Designing a nanobody against a DUF2844 domain-containing protein from an Acidobacteriota bacterium

Target sequence: MIQRFQLGLLLLAAMIASAPRASAALGQPVRSVEGDRIMMQGELKIIPGEGFTVHQIATRAGITVKEYVSADGVVFGVSWHGSVFPDLSHLLGSYFAEFQRAAAAQATYRRRHIMVHTQKLVVETGGHMRDLRGRAYLPALLPAGASAAIVE

Starting nanobody, numbered sequentially along the chain: QVQLQESGGGLVQAGDSLRLSCAASGRTSSIYAMGWFRQAPGKEREFVAASEGGTYYADSVKGRFTISRNNAKNTVYLQMNSLKPEDTAVYYCVAEVATLDSSGRIIAITEYWGQGTQVTVSS

The predicted pose of the binder on its target:
């Protein structure tokens, strides 16, 4: 049997293994922010806050993403605004399936204004054409004494 | 494809009202949102109003302009009250068509623009 068939299978496996990490910024260590910046082809700016830092990624596609990093080095929130819709499967990562299930159960499914509150996850989307906005956060990971309002 | 035709523009005086209409034709069942933008001479195109599940307005027109939609006619309207010279512009109708994946995520938004209708407000 010709080895070229086995090489084709290895290439498929390598492609799967080399896929960009599907790790979300949300719930991940701060080092994931550089991966997010690269994937979004953006510029990173770090802005200090009270008990957290904001890692802002401004993309060439006209979207700004903010990743909110706790003092422990964990991304506890993300927010976005811009003229295009962000890839929520990337921003929410392992929480994306939970978001999809909760969003699909709502009467306003497929609307731009979705509010999802599960046991672990809050996602709020909104805005209007060419001014899209939203945020997501993990309530259990908010910095001590901080309100959810800091994720904006 | 979606085609948009604006109508209702014209010359009016400050304080007057005007109603713009935009009729959509073609594959209109796939329209996710409709709205209005405007472009004054020498300025960039700016958002005016949108209708998608709710209504949204630029701060400069809030309280004076009202967007409405007749889905049976595939038509969006912009009622413009208390017009000011600053409202002088070409008004463009826009339709957004959202492409969804099998999970219901928006994976693309395609915009269709009308040709525009001139609104001139004299003082």
């Amino acid at each position: 049997m010709i080895q070229r068939f086995q090489l084709g299978l290895l290439l498929l496996a390598a492609m799967i293994a080399s896929a960009p990490r599907a790790s979300a910024a949300l719930g991940q260590p701060v080092r994931s922010v550089e991966g997010d910046r690269i994937m979004m082809q953006g510029e990173l700016k770090i802005i200090p806050g009270e008990g957290f830092t904001v890692h802002q990624i401004a993309t060439r596609a006209g979207i700004t993403v903010k990743e909110y990093v706790s003092a422990d080095g964990v991304v506890f929130g993300v927010s976005w605004h811009g003229s295009v819709f962000p890839d929520l499967s990337h921003l929410l990562g392992s929480y994306f399936a939970e978001f999809q299930r909760a969003a699909a159960a709502q009467a306003t499914y497929r609307r731009r204004h979705i509010m999802v509150h599960t046991q672990k996850l809050v996602v709020e989307t909104g805005g209007h054409m060419r001014d899209l906005r939203g945020r997501a956060y993990l309530p259990a990971l908010l910095p001590a004494g901080a309100s959810a309002a800091i994720v904006e | 494809q979606v085609q948009l035709q604006e109508s209702g523009g014209g010359l009016v005086q400050a304080g007057d009202s005007l109603r713009l209409s935009c009729a959509a034709s073609g594959r209109t069942s796939s329209i996710y949102a409709m709205g209005w933008f405007r472009q004054a001479p020498g300025k960039e195109r700016e958002f005016v109003a949108a209708s998608e599940g709710g209504t949204y307005y630029a701060d400069s027109v809030k309280g004076r302009f009202t967007i409405s939609r007749n889905n049976a006619k595939n038509t969006v309207y912009l009622q413009m009250n208390s017009l000011k010279p600053e409202d002088t512009a070409v008004y463009y109708c826009v339709a957004e068509v959202a492409t969804l994946d099998s999970s219901g995520r928006i994976i693309a938004i395609t915009e269709y623009w009308g040709q525009g209708t001139q609104v001139t407000v004299s003082s």

All structures and binding outcomes described here were predicted computationally, and none was measured.

Step 1. The starting design received Y32N + E52D. In CDR1, Y32 lay against target R111 and R112 and hydrogen-bonded to the R112 backbone, while E52 in CDR2 formed a salt bridge with R112. Predicted binding was weaker, and the pair was dropped. The variant could not be placed reliably on the target. Shortening both side chains may have loosened the hold on R112.

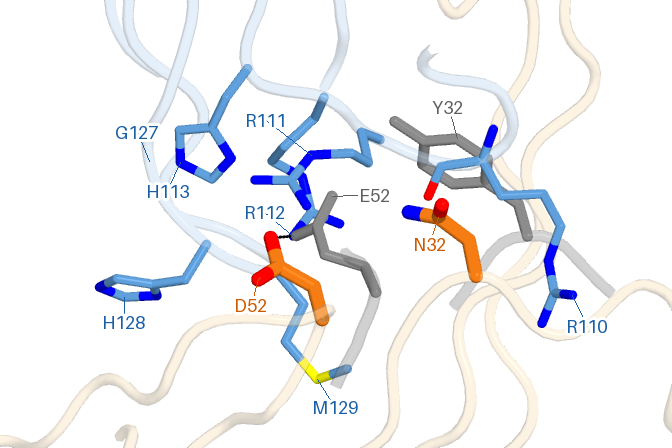
Y32N + E52D near target R111, R112 and H113, with old side chains in gray, new ones in orange and target residues in blue. Here and below, any dashes link polar atoms that lie close in one sampled model; the text counts only contacts that most of the models share.

Step 2. Next came Y56K + I106L + E111D. Y56 in CDR2 touched target H113 and H128, hydrogen-bonding to the former. In CDR3, I106 rested on target F85 and E111 paired with target R130. The result was a predicted loss, with no dependable binding geometry. A lysine may be unwelcome near this arginine-rich surface, but any of the replacements could have been responsible.

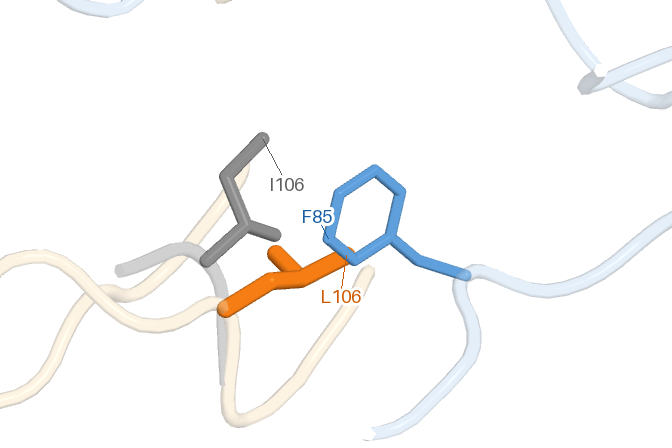
I106L beside target F85, with the variant superimposed on the earlier design's pose.

Step 3. Y32Q alone replaced the ring that lay against target R111 and R112. Predicted affinity was lower, and the binder's position was uncertain. Glutamine presumably gave up the tyrosine's broad contact without offering a charge to attract the arginines.

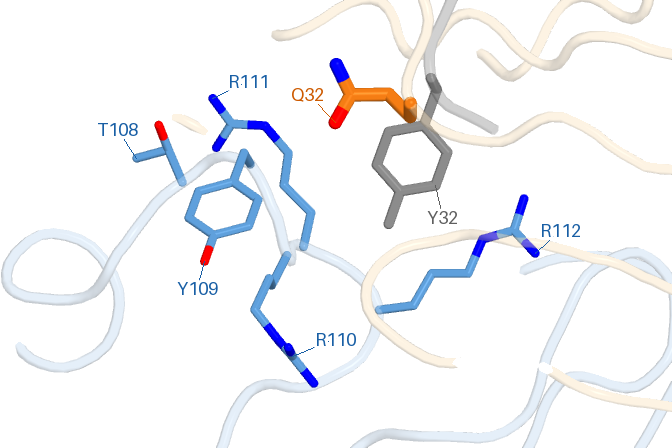
Y32Q beside target R110, R111 and R112.

Step 4. G53A + Y56L changed a CDR2 glycine with no lasting target contact and the tyrosine beside target H113 and H128. The pair was predicted to diminish binding, and no clear bound arrangement emerged. Leucine may have fitted the histidines poorly, or the loop may have needed glycine's flexibility.

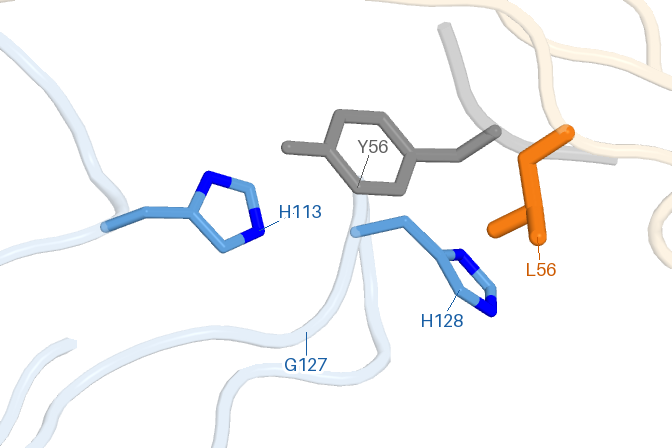
Y56L near target H113, G127 and H128.

Step 5. Y56F removed only the hydroxyl of the tyrosine that hydrogen-bonded to target H113. Predicted binding was essentially unchanged, so the starting design remained the current lead. F56 still lay against H113 and H128, which suggested that the hydrogen bond contributed little in this setting.

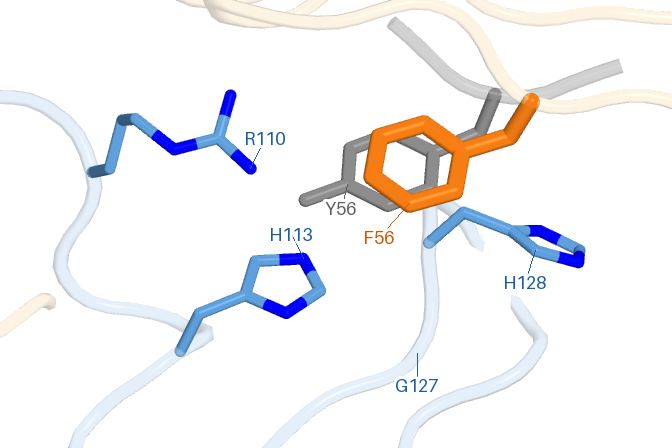
Y56F with target R110, H113 and H128.

Step 6. Y32D + R105Q replaced the tyrosine at target R111 and R112, along with a CDR3 arginine that leaned on target F96. There was a large predicted gain, and this variant became the current lead. D32 formed a salt bridge with R112, while binder E52 lost its own and hydrogen-bonded to target H113. Q105 kept the F96 contact, settled against target L88, and hydrogen-bonded to target D87 and the L88 backbone. Both replacements made the binder less positive, which plausibly suited a basic site, but their contributions could not be separated.

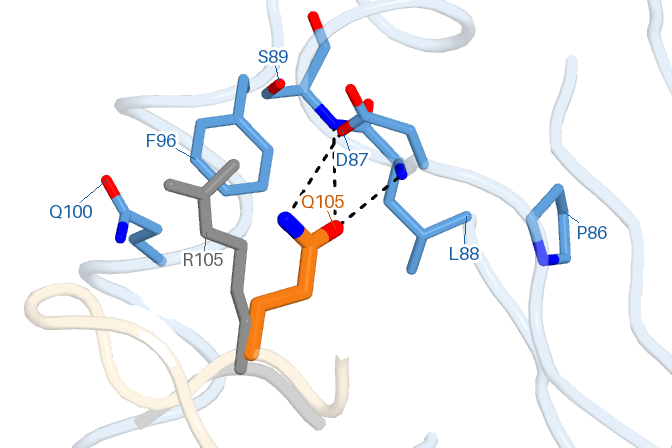
R105Q among target D87, L88 and F96.

Step 7. D32N + A33D + E96L was tried on the new lead. D32 and CDR3 residue E96 both formed salt bridges with target R112, E96 also touched target M129, and A33 only grazed those residues. Predicted affinity was much lower, and the variant found no reliable placement. Removing both acidic partners of R112 was a likely cause, for which an aspartate at 33 apparently could not compensate.

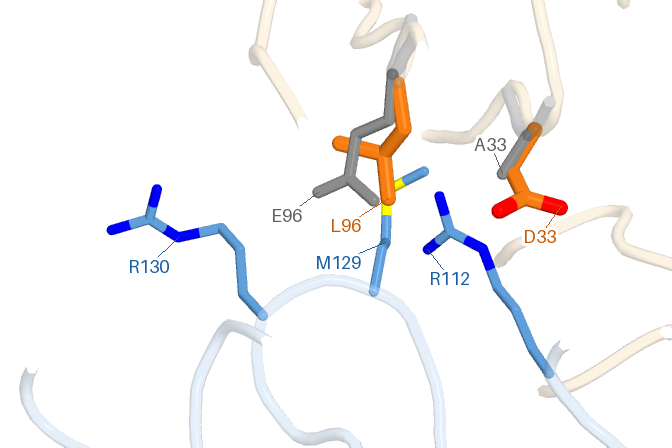
E96L + A33D near target R112, M129 and R130, with the variant overlaid on the earlier design's pose.

Step 8. G53K + Y56F altered a glycine whose backbone now hydrogen-bonded to target R110, and the tyrosine at target H113. Predicted binding was far weaker, with no trustworthy model of the complex. Because Y56F had been neutral in step 5, albeit in a different background, suspicion fell on the lysine, which would bring positive charge close to R110.

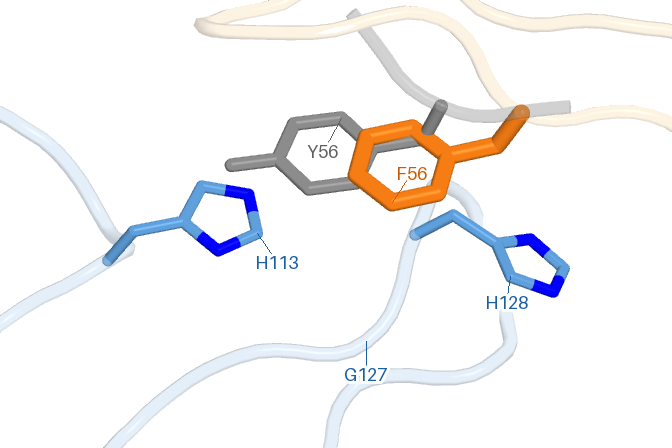
Y56F beside target H113, G127 and H128.

Step 9. In G35Y + G53D + A108W, the original G35 of CDR1 just brushed target M129, G53 bonded through its backbone to target R110, and A108 of CDR3 made no regular contact. The combination gave a predicted loss. Y35 reached target R112, H128 and M129, but D53 only skimmed the R110 region and W108 found no partner. Binder F37 and A50 lost contacts, and binder R45 came close to the like-charged target R130. The bulky tyrosine may have gained its contacts by displacing its neighbors.

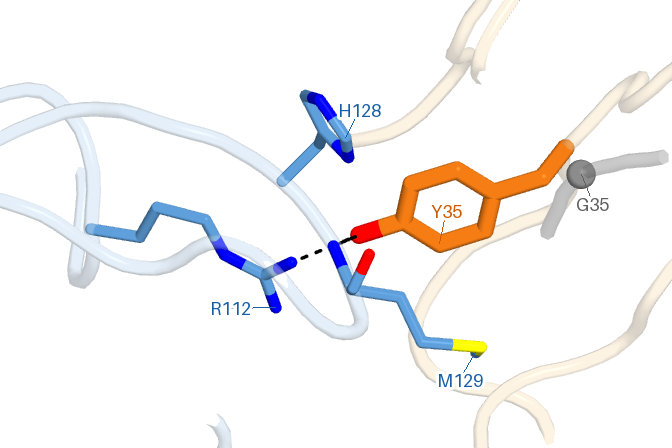
G35Y with target R112, H128 and M129.

Step 10. E52Y + D101S + I107L followed. E52 touched target R112 and H128 and hydrogen-bonded to H113 and the M129 backbone, whereas the two CDR3 residues had no persistent contacts. Predicted affinity was lower. Y52 retained the H113 bond and gained one to the target G127 backbone, while S101 and L107 stayed uninvolved. The contacts offered no clear explanation, though losing two negative charges may have mattered.

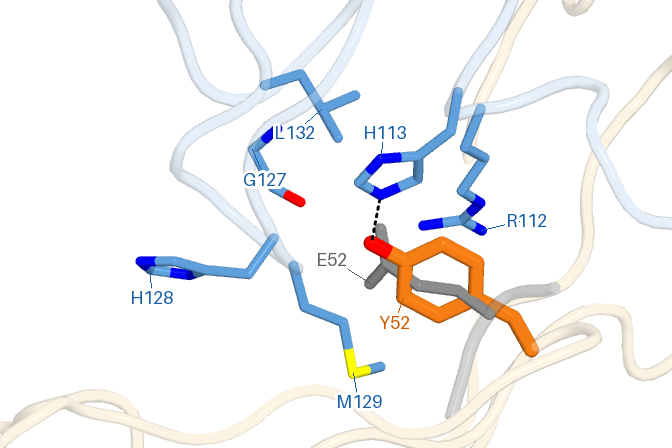
E52Y among target R112, H113, G127 and M129.

Step 11. E52D alone shortened that same glutamate beside target R112, H113, H128 and M129. Predicted binding stayed about level, and the replacement was not kept. D52 preserved the R112 contact and the H113 hydrogen bond but no longer reached H128 or M129, while binder Y56 picked up contact with H128. Either length of acid seemed acceptable here.

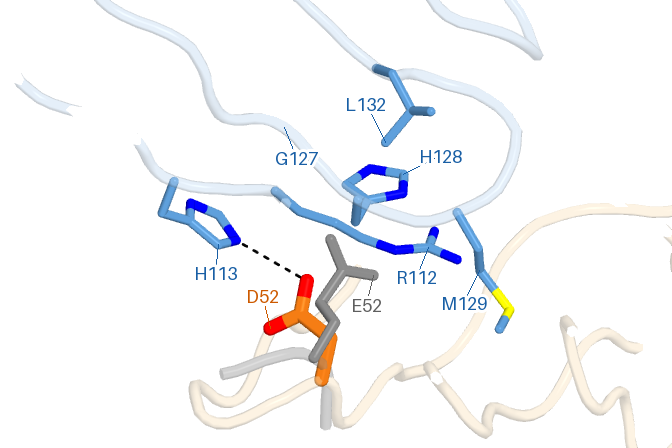
E52D near target R112, H113, H128 and M129.

Step 12. E52D + Y56E + L100D combined that shortening with replacements of the tyrosine at target H113 and a CDR3 leucine lying against target R111. The set was predicted to boost binding and became the current lead. D52 and E56 both formed salt bridges with target R110, E56 also engaged H113 and H128, and D100 paired with R111. Since E52D alone had been neutral, the added charges at 56 and 100 were the likelier source of the gain.

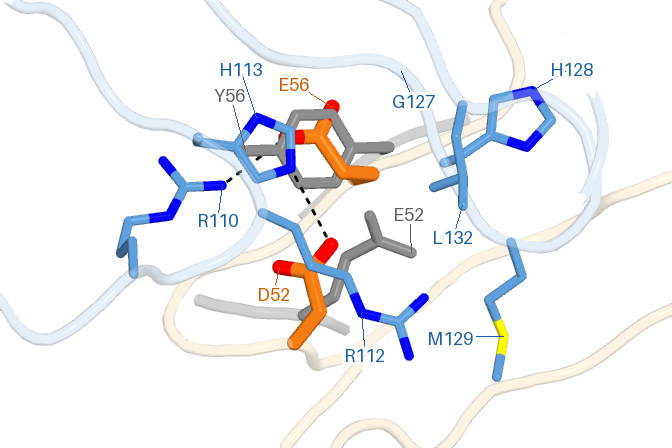
E52D + Y56E with target R110, R112, H113 and H128.

Step 13. G35M + E56S + Q105H changed the glycine near target M129, the glutamate paired with target R110, and the glutamine bonded to target D87 and L88. A large predicted loss followed, and the binder's placement became unreliable. Serine could not form the salt bridge, histidine may not have reproduced the glutamine's hydrogen bonds, and methionine may have crowded position 35. No single cause could be identified.

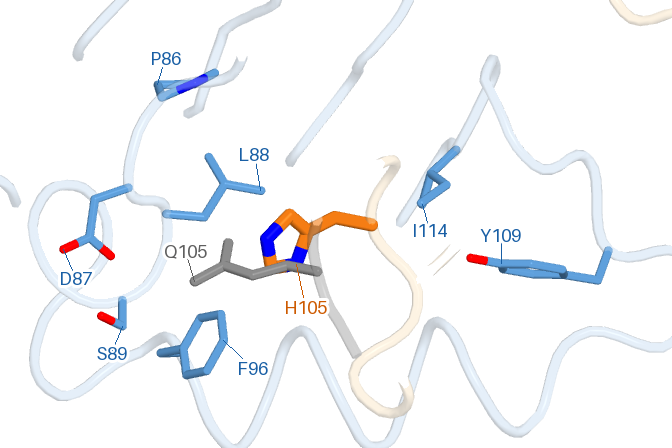
Q105H near target D87, L88 and F96.

Step 14. E56Y restored the original tyrosine in place of the glutamate that engaged target R110, H113 and H128. Predicted binding was weaker, so E56 stayed. Y56 made the same kinds of contact with the histidines but lacked the salt bridge to R110. This single replacement showed that glutamate contributed in its own right, most likely through its charge.

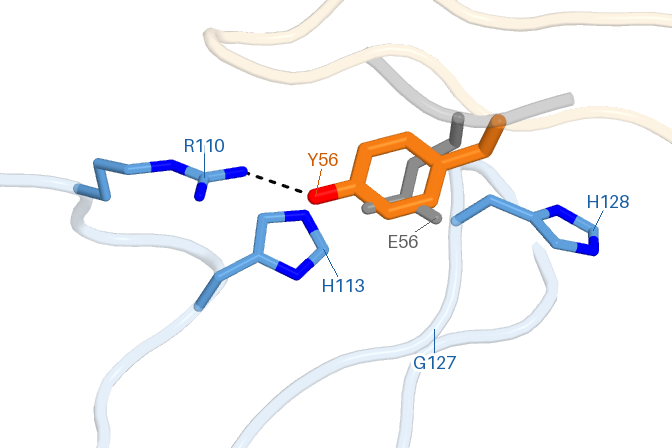
E56Y beside target R110, H113 and H128.

Step 15. D52S + E96Y + G104A replaced the acids paired with target R110 and R112, respectively, and a CDR3 glycine at the edge of target R111. Predicted affinity was much lower, and no convincing complex was obtained. As in step 7, removing two acids that faced the arginines was the probable cause, although an effect of alanine on the loop could not be excluded.

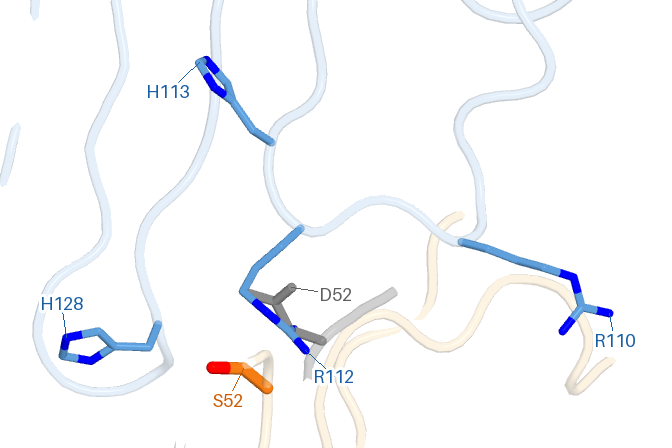
D52S among target R110, R112 and H113.

Step 16. D52P + I106L altered the aspartate that engaged target R110, R112 and H113, and the isoleucine lying against target F85 and R111. The pair was predicted to diminish binding sharply. P52 made no sustained contact, and L106 kept F85 but lost R111. Proline removed a charge and may have distorted CDR2, though leucine could have shared the blame.

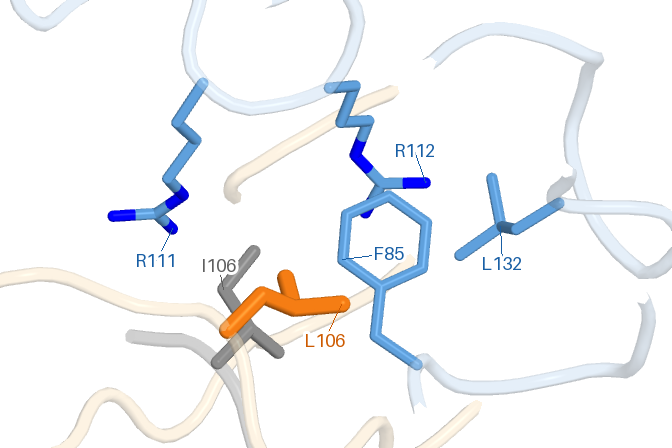
I106L near target F85, R111 and R112.

Step 17. A50L + A98W enlarged a CDR2 alanine resting on target M129 and a CDR3 alanine that scarcely reached target R111. Predicted affinity was about the same, and neither replacement was retained. L50 touched target R112, H128 and M129, and W98 lay against R111 and R112. However, binder D32 lost its salt bridges to both arginines, so the extra packing may simply have offset the lost charge pairing.

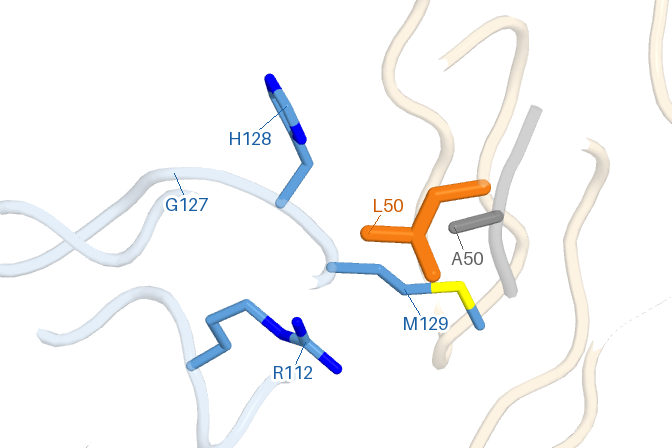
A50L with target R112, H128 and M129.

Step 18. G35S added a small polar side chain where glycine had only brushed target M129. Predicted binding was stronger, and the variant became the current lead. S35 itself made no consistent target contact. Instead, binder I109 and E111 closed on M129 and Q105 regained contact with target L88, while F37, A50 and D52 each gave up some packing. The benefit was probably indirect, with serine perhaps steadying the binder beneath CDR3 without the bulk of tyrosine or methionine.

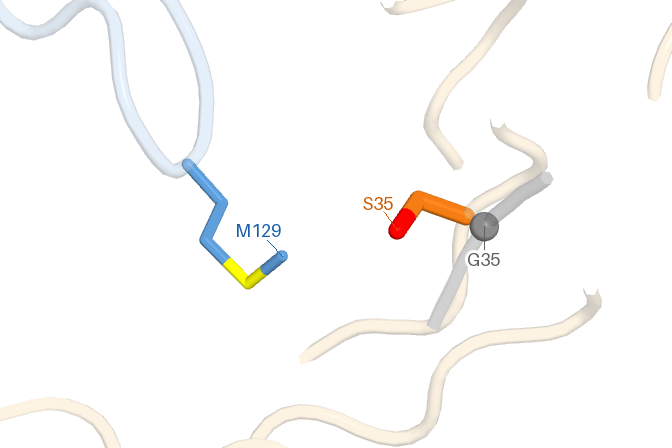
G35S near target M129.

The best design overall was that of step 18, carrying Y32D + G35S + E52D + Y56E + L100D + R105Q. Its interface was modelled with confidence, and its predicted binding was far stronger than that of the starting nanobody.

Final sequence: QVQLQESGGGLVQAGDSLRLSCAASGRTSSIDAMSWFRQAPGKEREFVAASDGGTEYADSVKGRFTISRNNAKNTVYLQMNSLKPEDTAVYYCVAEVATDDSSGQIIAITEYWGQGTQVTVSS

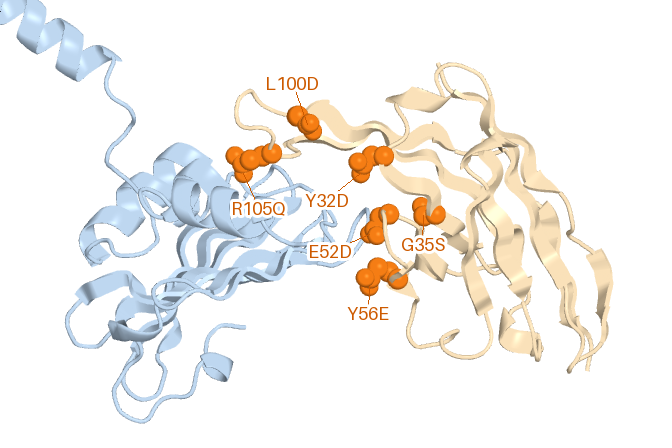
The whole final complex, with the target in pale blue, the binder in pale orange and side chains that differ from the start as orange spheres.

Above all, the predictions favored acidic side chains facing the target's arginine-rich loop. Binder D52 and E56 paired with target R110, D32 and D100 with R111, and D32 and E96 with R112, while binder E111 paired with target R130 nearby. Only at position 56 was the acid's advantage isolated, and the others were supported by combined replacements or by their contacts.

The favored design also surrounded target M129 with binder F37, V94, I109 and W113, and set binder F47 against target H128. Its I106 and I109 offered hydrophobic side chains to target F85, and Q105 supplied a neutral hydrogen-bonding group for target D87 and L88 while lying against F96. At position 35, a small serine was preferred to glycine.

The predictions argued against adding lysine to CDR2, removing the acids at 32, 52, 56 or 96, putting proline at 52, or placing a bulky residue at 35, although most of these were tried only in combination. Extra contacts from larger side chains brought no predicted gain where existing ones were lost in exchange.